# Changes to a nanobody against an archaeal type 1 glutamine amidotransferase

The target is a type 1 glutamine amidotransferase from Archaea: MKLLAIENAKGEHLGYFETLAEARGIEVKYRRLWKGDNIEGAMRYDLAVILGGPMSVNEEEKFPYLAEEKSFIKRTIGADKPLLGICLGSQLIASALGAEVYPSKGKGRELGWYPLRLTEEGKKDIALSEFPESFDVFQWHGETFDLPENAILLASSELYKNQAFRIGKSYALQFHFEVTWDMILDWSKGAPEIRDMITRIKDEKLEELNSKAEIFFDRWLEIAGI

The starting nanobody, numbered sequentially along its chain, is: EVQLVESGGGLVQPGGSLRLSCAASGYTFSTVYTGWYRQAPGKGREFVAAIMPNGDSGYADSVKGRFTISRDNSKNTVYLQMNSLRAEDTAVYYCAALDFDTLKVDYWGQGTQVTVSS

Predicted starting complex, target first:
């Protein structure tokens, strides 16, 4: 089994999902687009994850690889192959499927620990059905997306109705299931008051998130037929 | 426009209690970092307590165990319950919130005076 990790920015890597994949004998391969890697031959991987980054999906002229990612997404979902998009990756999935992606218009960013609430469909979803109706997730975003046609909305936050959706074997998650402590520290350098609060709750919240991430990952492997 | 309005300050004896309130307009506390800061005469402004969107709270060591921050989302209000007050708690207390553009705590109320004296 081979998992392709498409990395859009330094420091936004597979994180805890890499640990989970390795523990299950899944070979992880990175395509680091920020370093000039391309995604040629990406369709031959059994699983793909599109990771986060600071760019907008609308910046294709500045970051031409975003267009290649959208083409890959359309082909992958059209072939009913398993795909996971996280943060920017979720926005790229939404955009590739024809949905709008835009900044929060007066709603603000979600930075740090936020409650997530499952929809009625989210409560039934095989990857999420074991979770409480509401649980804390780690967020680090300032853009959101409309729901693509034929997508199933799985979760919302107070600020943003569209936090997670499924289409076929593929998931788009605005929040960060993959995050590790080192990633949190790196990402929060520019927001010191938030970073200070995050460090006061390190062990409890992250451990709770990691436990749910493991359940999600295993259920997604089941959906993928692995 | 964001406006933060504090209330509940006053004169209290050592060992006494006060409850401060901060009401917001143009801003939703349940979705962002919100905190209390204080400034004693001749000193810089210092952190007192904060609450995260998920409801978790943090405190300065000097107030831990004595002060409790809480939030009432239906009233868009953050509270600071201050118990076992000491003379060194005398300060102007400010409610503060994250500015989404700067990613710093830059929205401030006018402050409310707390005086702990016999």
């Amino acid at each position: 089994m081979k998992l392709l990790a498409i990395e859009n920015a330094k420091g936004e890597h597979l994180g805890y999902f890499e640990t989970l994949a390795e523990a299950r004998g899944i070979e992880v391969k990175y395509r680091r687009l920020w370093k000039g890697d391309n995604i040629e031959g990406a369709m031959r991987y059994d699983l793909a994850v599109i990771l986060g980054g600071p760019m907008s999906v609308n910046e294709e002229e500045k970051f031409p690889y975003l267009a290649e990612e959208k083409s890959f997404i359309k082909r992958t979902i059209g072939a009913d192959k398993p795909l996971l998009g996280i943060c920017l990756g979720s926005q790229l999935i939404a955009s590739a499927l024809g949905a709008e992606v835009y900044p929060s218009k007066g709603k603000g960013r979600e930075l740090g620990w936020y409650p997530l609430r499952l929809t009625e469909e989210g409560k039934k979803d095989i990857a999420l059905s074991e979770f409480p109706e509401s649980f804390d997730v780690f967020q680090w975003h300032g853009e959101t997306f409309d729901l693509p046609e034929n997508a199933i909305l799985l979760a919302s936050s107070e600020l943003y109705k569209n936090q997670a959706f499924r289409i076929g074997k593929s998931y788009a998650l605005q929040f960060h299931f993959e995050v590790t402590w080192d990633m949190i520290l790196d990402w929060s350098k520019g927001a010191p008051e938030i970073r200070d609060m995050i460090t006061r709750i390190k062990d409890e919240k992250l451990e709770e998130l990691n436990s749910k991430a493991e359940i999600f990952f295993d259920r997604w492997l089941e959906i993928a037929g692995i | 426009e964001v406006q933060l309005v504090e209330s509940g300050g006053g004169l209290v004896q050592p060992g006494g209690s006060l409850r401060l309130s901060c009401a917001a307009s143009g801003y939703t506390f349940s979705t962002v970092y919100t905190g209390w800061y204080r400034q004693a005469p001749g000193k810089g402004r210092e952190f007192v307590a904060a609450i995260m969107p998920n409801g978790d709270s943090g405190y300065a060591d000097s107030v831990k165990g004595r002060f409790t921050i809480s939030r009432d989302n239906s009233k868009n209000t953050v509270y600071l319950q201050m118990n076992s007050l000491r003379a060194e708690d005398t300060a102007v207390y400010y409610c503060a919130a994250l500015d989404f553009d700067t990613l710093k705590v830059d929205y401030w109320g006018q402050g409310t005076q707390v005086t702990v004296s016999s």

All structures here, and all judgments of whether a change strengthens, weakens or preserves binding, are computed rather than measured.

## L103D

Leu103, in the binder's CDR3, rests against target Arg109 and Leu111. Carrying L103D, the binder is predicted to interact more weakly than the parent sequence. No reliable pose emerges, but a short, charged carboxylate probably suits these nonpolar contacts poorly.

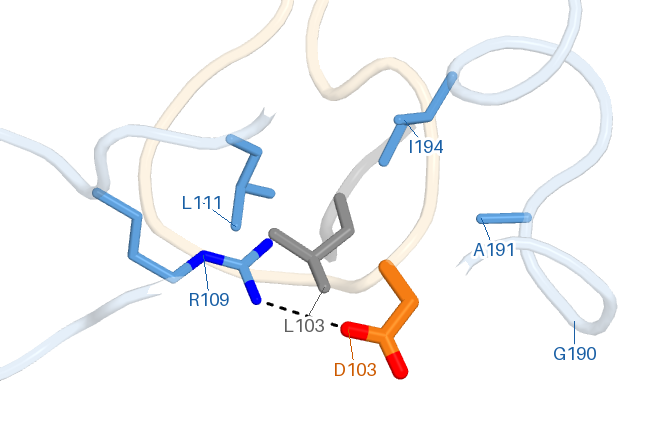
L103D near target Arg109, Leu111 and Ala191, with the old side chain gray, the new one orange and target residues blue. Dashes in these pictures mark polar contacts in a single prediction; the text counts only contacts that most of the models share.

## L103W

With tryptophan replacing the same leucine, the modelled binder holds the target less firmly. Trp103 keeps both contacts and reaches target Trp140, but the pose shifts and binder Asn54 loses its backbone hydrogen bond with target Trp113. The indole may be too bulky for the original arrangement, and leucine stays.

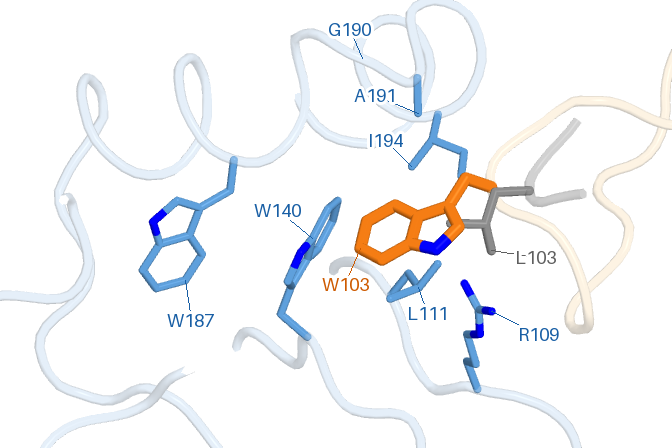
L103W among target Arg109, Leu111 and Trp140.

## S57L

Ser57 in CDR2 only grazes target Met197. The S57L mutant shows a large loss of predicted affinity. It has no dependable pose, and the serine's marginal contact does not explain the drop.

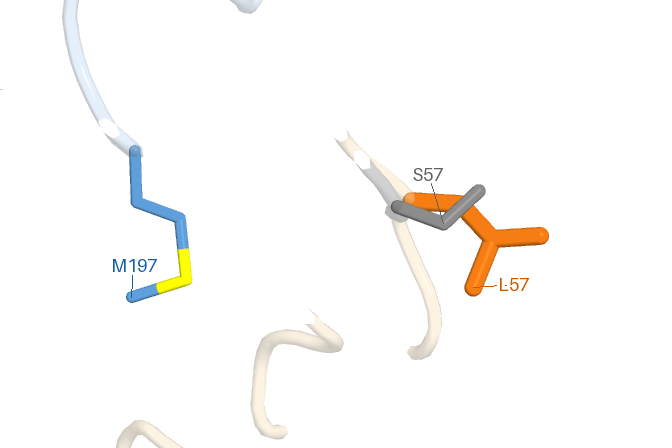
S57L beside target Met197.

## L98I

Leu98 in CDR3 lies against target Ile194. Grafting L98I onto the parent sequence greatly loosens its predicted grip. The mutant cannot be placed with confidence. Since size and hydrophobicity hardly change, the position of the side-chain branch probably matters.

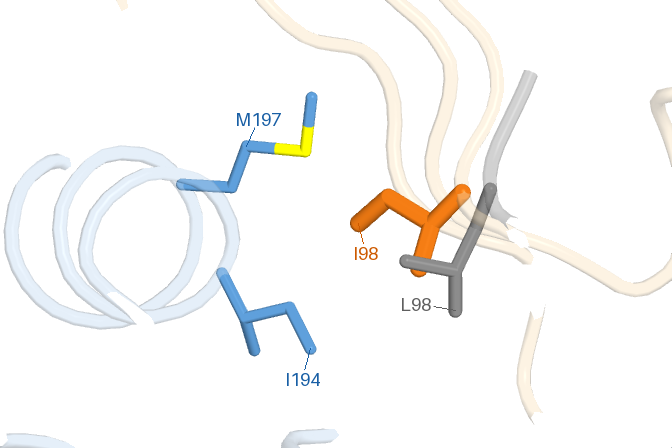
L98I near target Ile194 and Met197.

## D56N

Asp56 in CDR2 touches target Ile201 and forms a salt bridge with Lys205. Carrying D56N, the binder makes a weaker computed interaction. In a shifted pose, Asn56 hydrogen-bonds to target Asp136 and still touches Lys205, which apparently does not repay the lost charge pairing. The starting design remains the parent sequence.

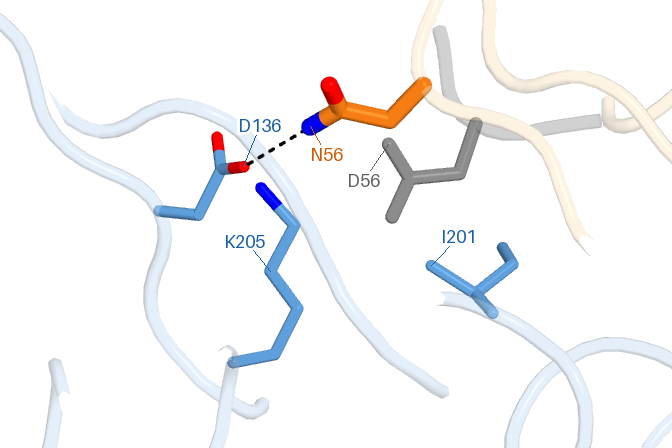
D56N with target Asp136, Ile201 and Lys205.

## V105F

Val105 in CDR3 leans on Glu193, in a target helix. With V105F, the binder is predicted to hold the target more firmly. Phe105 contacts target Glu193 and Met197 and makes a backbone hydrogen bond to Glu193, while binder Tyr33 gains a hydrogen bond to the backbone of target Leu111. The larger ring seems to improve how the surrounding surface seats, and the change is carried forward.

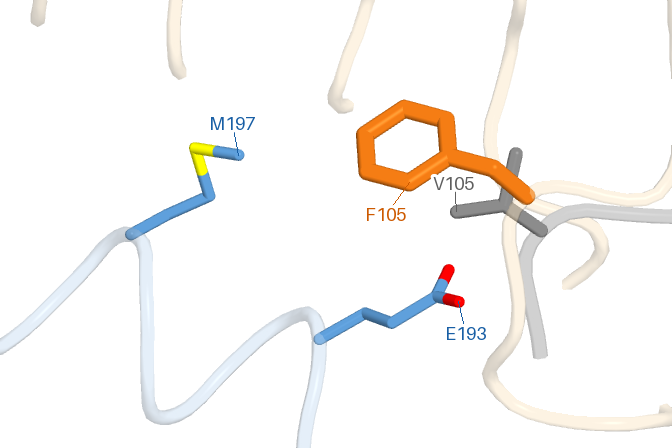
V105F beside target Glu193 and Met197.

## S30N/M52V/N54S/S57T

Ser30 in CDR1 hydrogen-bonds to target Glu158. In CDR2, Met52 touches target Met197 and Ile201, and Ser57 has no steady partner. Binder Asn54 pairs backbones with target Trp113, touches Tyr114 and hydrogen-bonds to Asp136.

The combined mutant gains predicted affinity and becomes the parent sequence. Val52 keeps both contacts, Ser54 keeps the backbone pairing, and Asn30 and Thr57 only brush the target. The bonds to Glu158 and Asp136 disappear, so the contacts do not explain the gain, and no single change can take the credit.

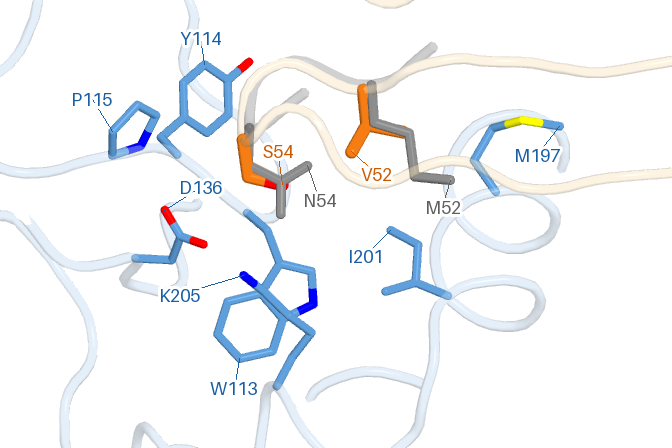
N54S and M52V with target Trp113, Tyr114, Asp136, Met197 and Ile201.

## T31I

Thr31 in CDR1 sits against target Glu158 and Leu159. Introducing T31I loosens the modelled grip. Ile31 retains only Glu158, and binder Tyr59 loses its backbone hydrogen bond to target Arg200. The smaller, polar threonine likely fits better, and it stays.

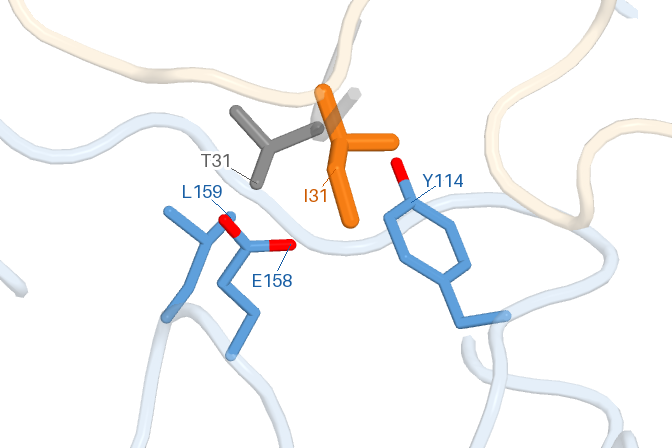
T31I near target Tyr114, Glu158 and Leu159.

## Y33W/D56Y/Y59P/F105I

These binder residues all make polar links to the target: Tyr33 to Leu111, Asp56 to Lys205, and the backbones of Tyr59 and Phe105 to Arg200 and Glu193, respectively. Carrying all four changes, the binder has a far weaker predicted interaction. The pose moves, and of those links only the one to Arg200 survives. Losing the others plausibly outweighs Tyr56's packing against target Met197, Arg200 and Ile201.

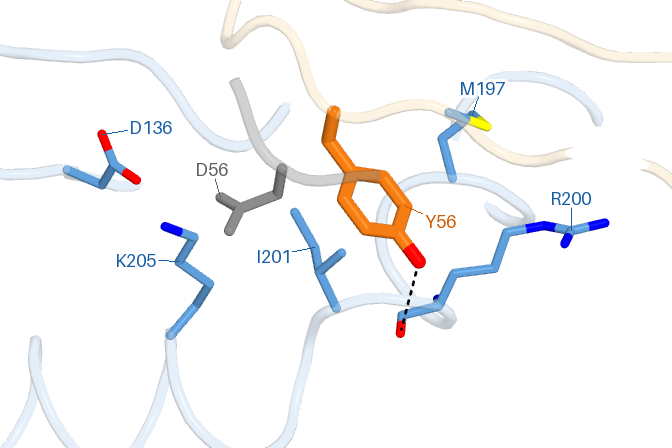
D56Y among target Met197, Arg200, Ile201 and Lys205.

## S54I

Ser54 in CDR2 pairs its backbone with Trp113, on a target strand. With S54I, the binder is expected to hold the target far less firmly. Ile54 touches target Trp113, Tyr114, Pro115, Asp136 and Lys205, but the backbone hydrogen bond is gone. Its branched bulk probably keeps the main chains apart, whereas serine and asparagine let them meet.

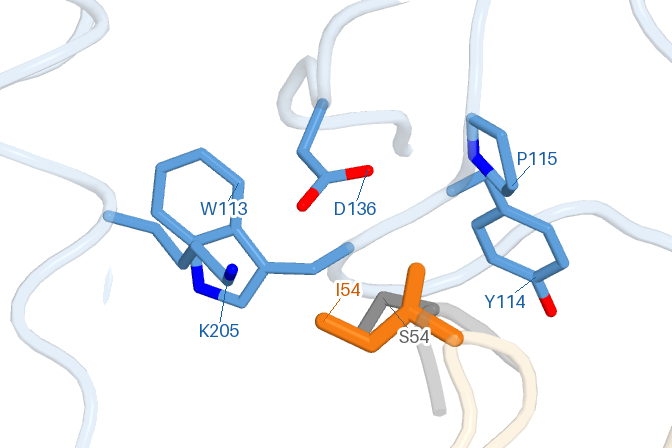
S54I with target Trp113, Tyr114, Pro115, Asp136 and Lys205.

## G58Y

Gly58 in CDR2 scarcely reaches target Arg200. The G58Y mutant loses predicted affinity. Tyr58 hydrogen-bonds to the backbone of target Met197 and lies across Met197, Arg200 and Ile201, while binder Phe47 loses Met197 and Arg200. The new ring appears to compete for a surface the framework already covers.

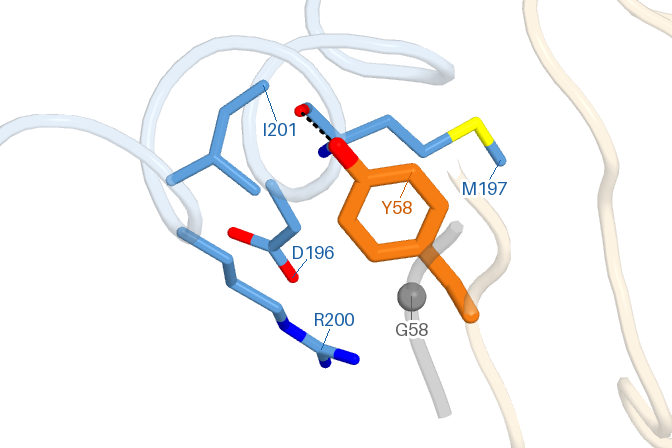
G58Y near target Met197, Arg200 and Ile201.

## Y27A/Y33S/A50P/Y59K

Binder Tyr27 skims target Lys107, and Tyr33 covers target Ile194 and Met197 besides bonding to Leu111. Binder Ala50 also meets Met197, and Tyr59 bonds to target Arg200. Grafting these changes onto the parent sequence sharply loosens its computed grip. No trustworthy pose results. Removing the Tyr33 ring or constraining the backbone with proline could be responsible, but the effects cannot be separated.

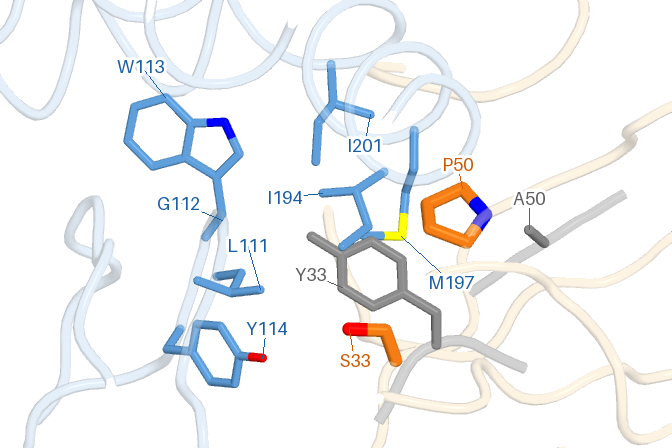
Y33S and A50P with target Leu111, Trp113, Ile194 and Met197.

## F105H

Binder Phe105 engages target Glu193 through both packing and its backbone. Carrying F105H, the binder is predicted to interact far more weakly. Its placement is uncertain, but the result suggests that a smaller, more polar ring cannot stand in for phenylalanine.

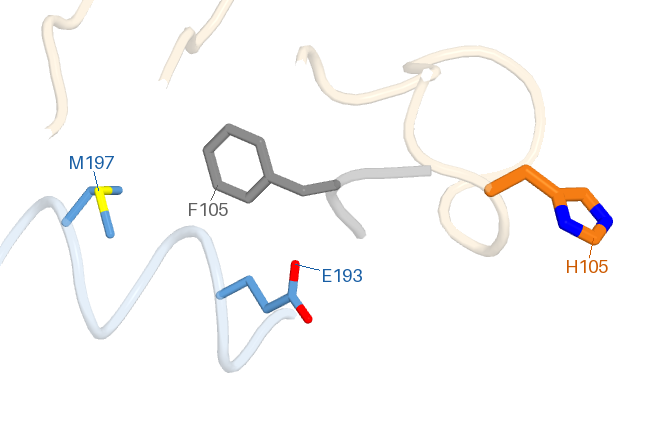
F105H laid onto the parent sequence's pose, beside target Glu193 and Met197.

## D56E/Y59A/F100D/K104R

In CDR3, Phe100 touches target Arg109 and Leu111, with a backbone hydrogen bond to the former, and Lys104 touches target Glu193. Binder Asp56 and Tyr59 hold target Lys205 and Arg200. With all four changed, the modelled binder holds on far less firmly.

Glu56 keeps its salt bridge, Asp100 adds one to target Arg109, and Arg104 reaches target Pro192. However, Ala59 loses steady contact and Phe105 loses its backbone hydrogen bond. The added charge pair apparently cannot compensate, and the parent sequence stands.

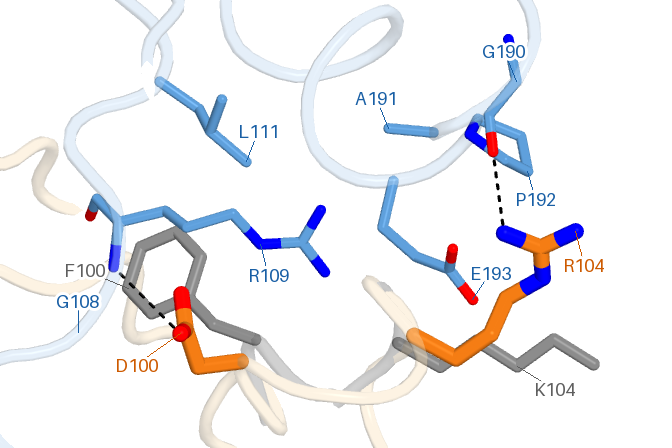
F100D and K104R near target Arg109, Leu111, Pro192 and Glu193.

## T28I

Thr28 in CDR1 makes only glancing contact with target Glu158. The T28I mutant gains predicted affinity and is carried forward. Ile28 settles against target Leu159, and binder Ser54 picks up target Tyr114. The new pairing of aliphatic side chains is the likely benefit.

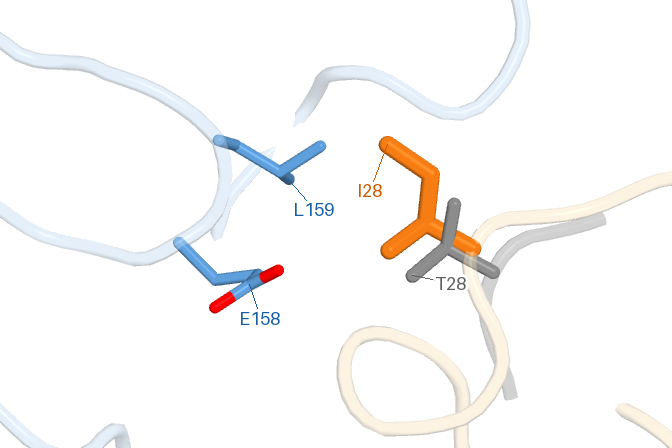
T28I beside target Glu158 and Leu159.

## T31I/D56T/Y59T/F100L

Binder Thr31 meets target Glu158 and Leu159, while Phe100 meets target Arg109 and Leu111. Binder Asp56 and Tyr59 still hold target Lys205 and Arg200. Introducing the four changes greatly loosens the predicted grip. Ile31 and Thr59 have no steady partners, Thr56 trades the salt bridge for a hydrogen bond, and Leu100 loses target Leu111. These losses probably add up, and the changes are dropped.

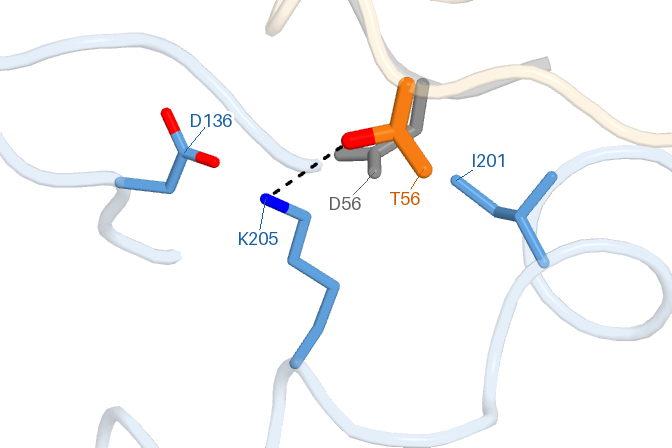
D56T with target Asp136, Ile201 and Lys205.

## T28I/S30N/M52V/N54S/S57T/V105F together

The best design carries these changes. It has a confidently modelled interface and is predicted to bind far better than the starting nanobody.

Its sequence is: EVQLVESGGGLVQPGGSLRLSCAASGYIFNTVYTGWYRQAPGKGREFVAAIVPSGDTGYADSVKGRFTISRDNSKNTVYLQMNSLRAEDTAVYYCAALDFDTLKFDYWGQGTQVTVSS

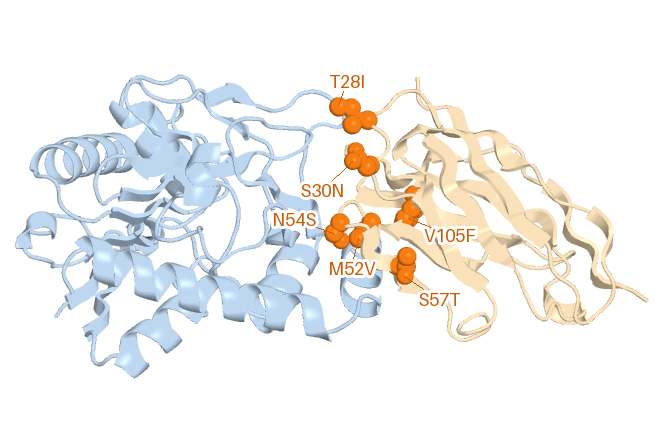
The whole complex, with the target pale blue, the binder pale orange and side chains that differ from the start as orange spheres.

The predictions favor a binder that covers target Glu193, Ile194, Met197 and Ile201 with closely fitted, largely nonpolar side chains: Tyr33, Phe47, Ala50, Val52, Leu98 and Phe105. Binder Ile28 and Thr31 extend the interface to target Leu159, Phe100 covers target Leu111, and position 103 prefers leucine to aspartate or tryptophan.

They also favor keeping the polar links. That means a compact residue at binder position 54 that allows backbone pairing with target Trp113, aspartate at 56 facing target Lys205, and hydrogen bonds from binder Tyr33, Tyr59 and Phe105 to target Leu111, Arg200 and Glu193, respectively.

The changes to avoid in the binder are bulk at 54, 57 or 58, isoleucine at 31 or 98, and histidine at 105. In these models, extra contacts tend not to help when they cost a backbone hydrogen bond.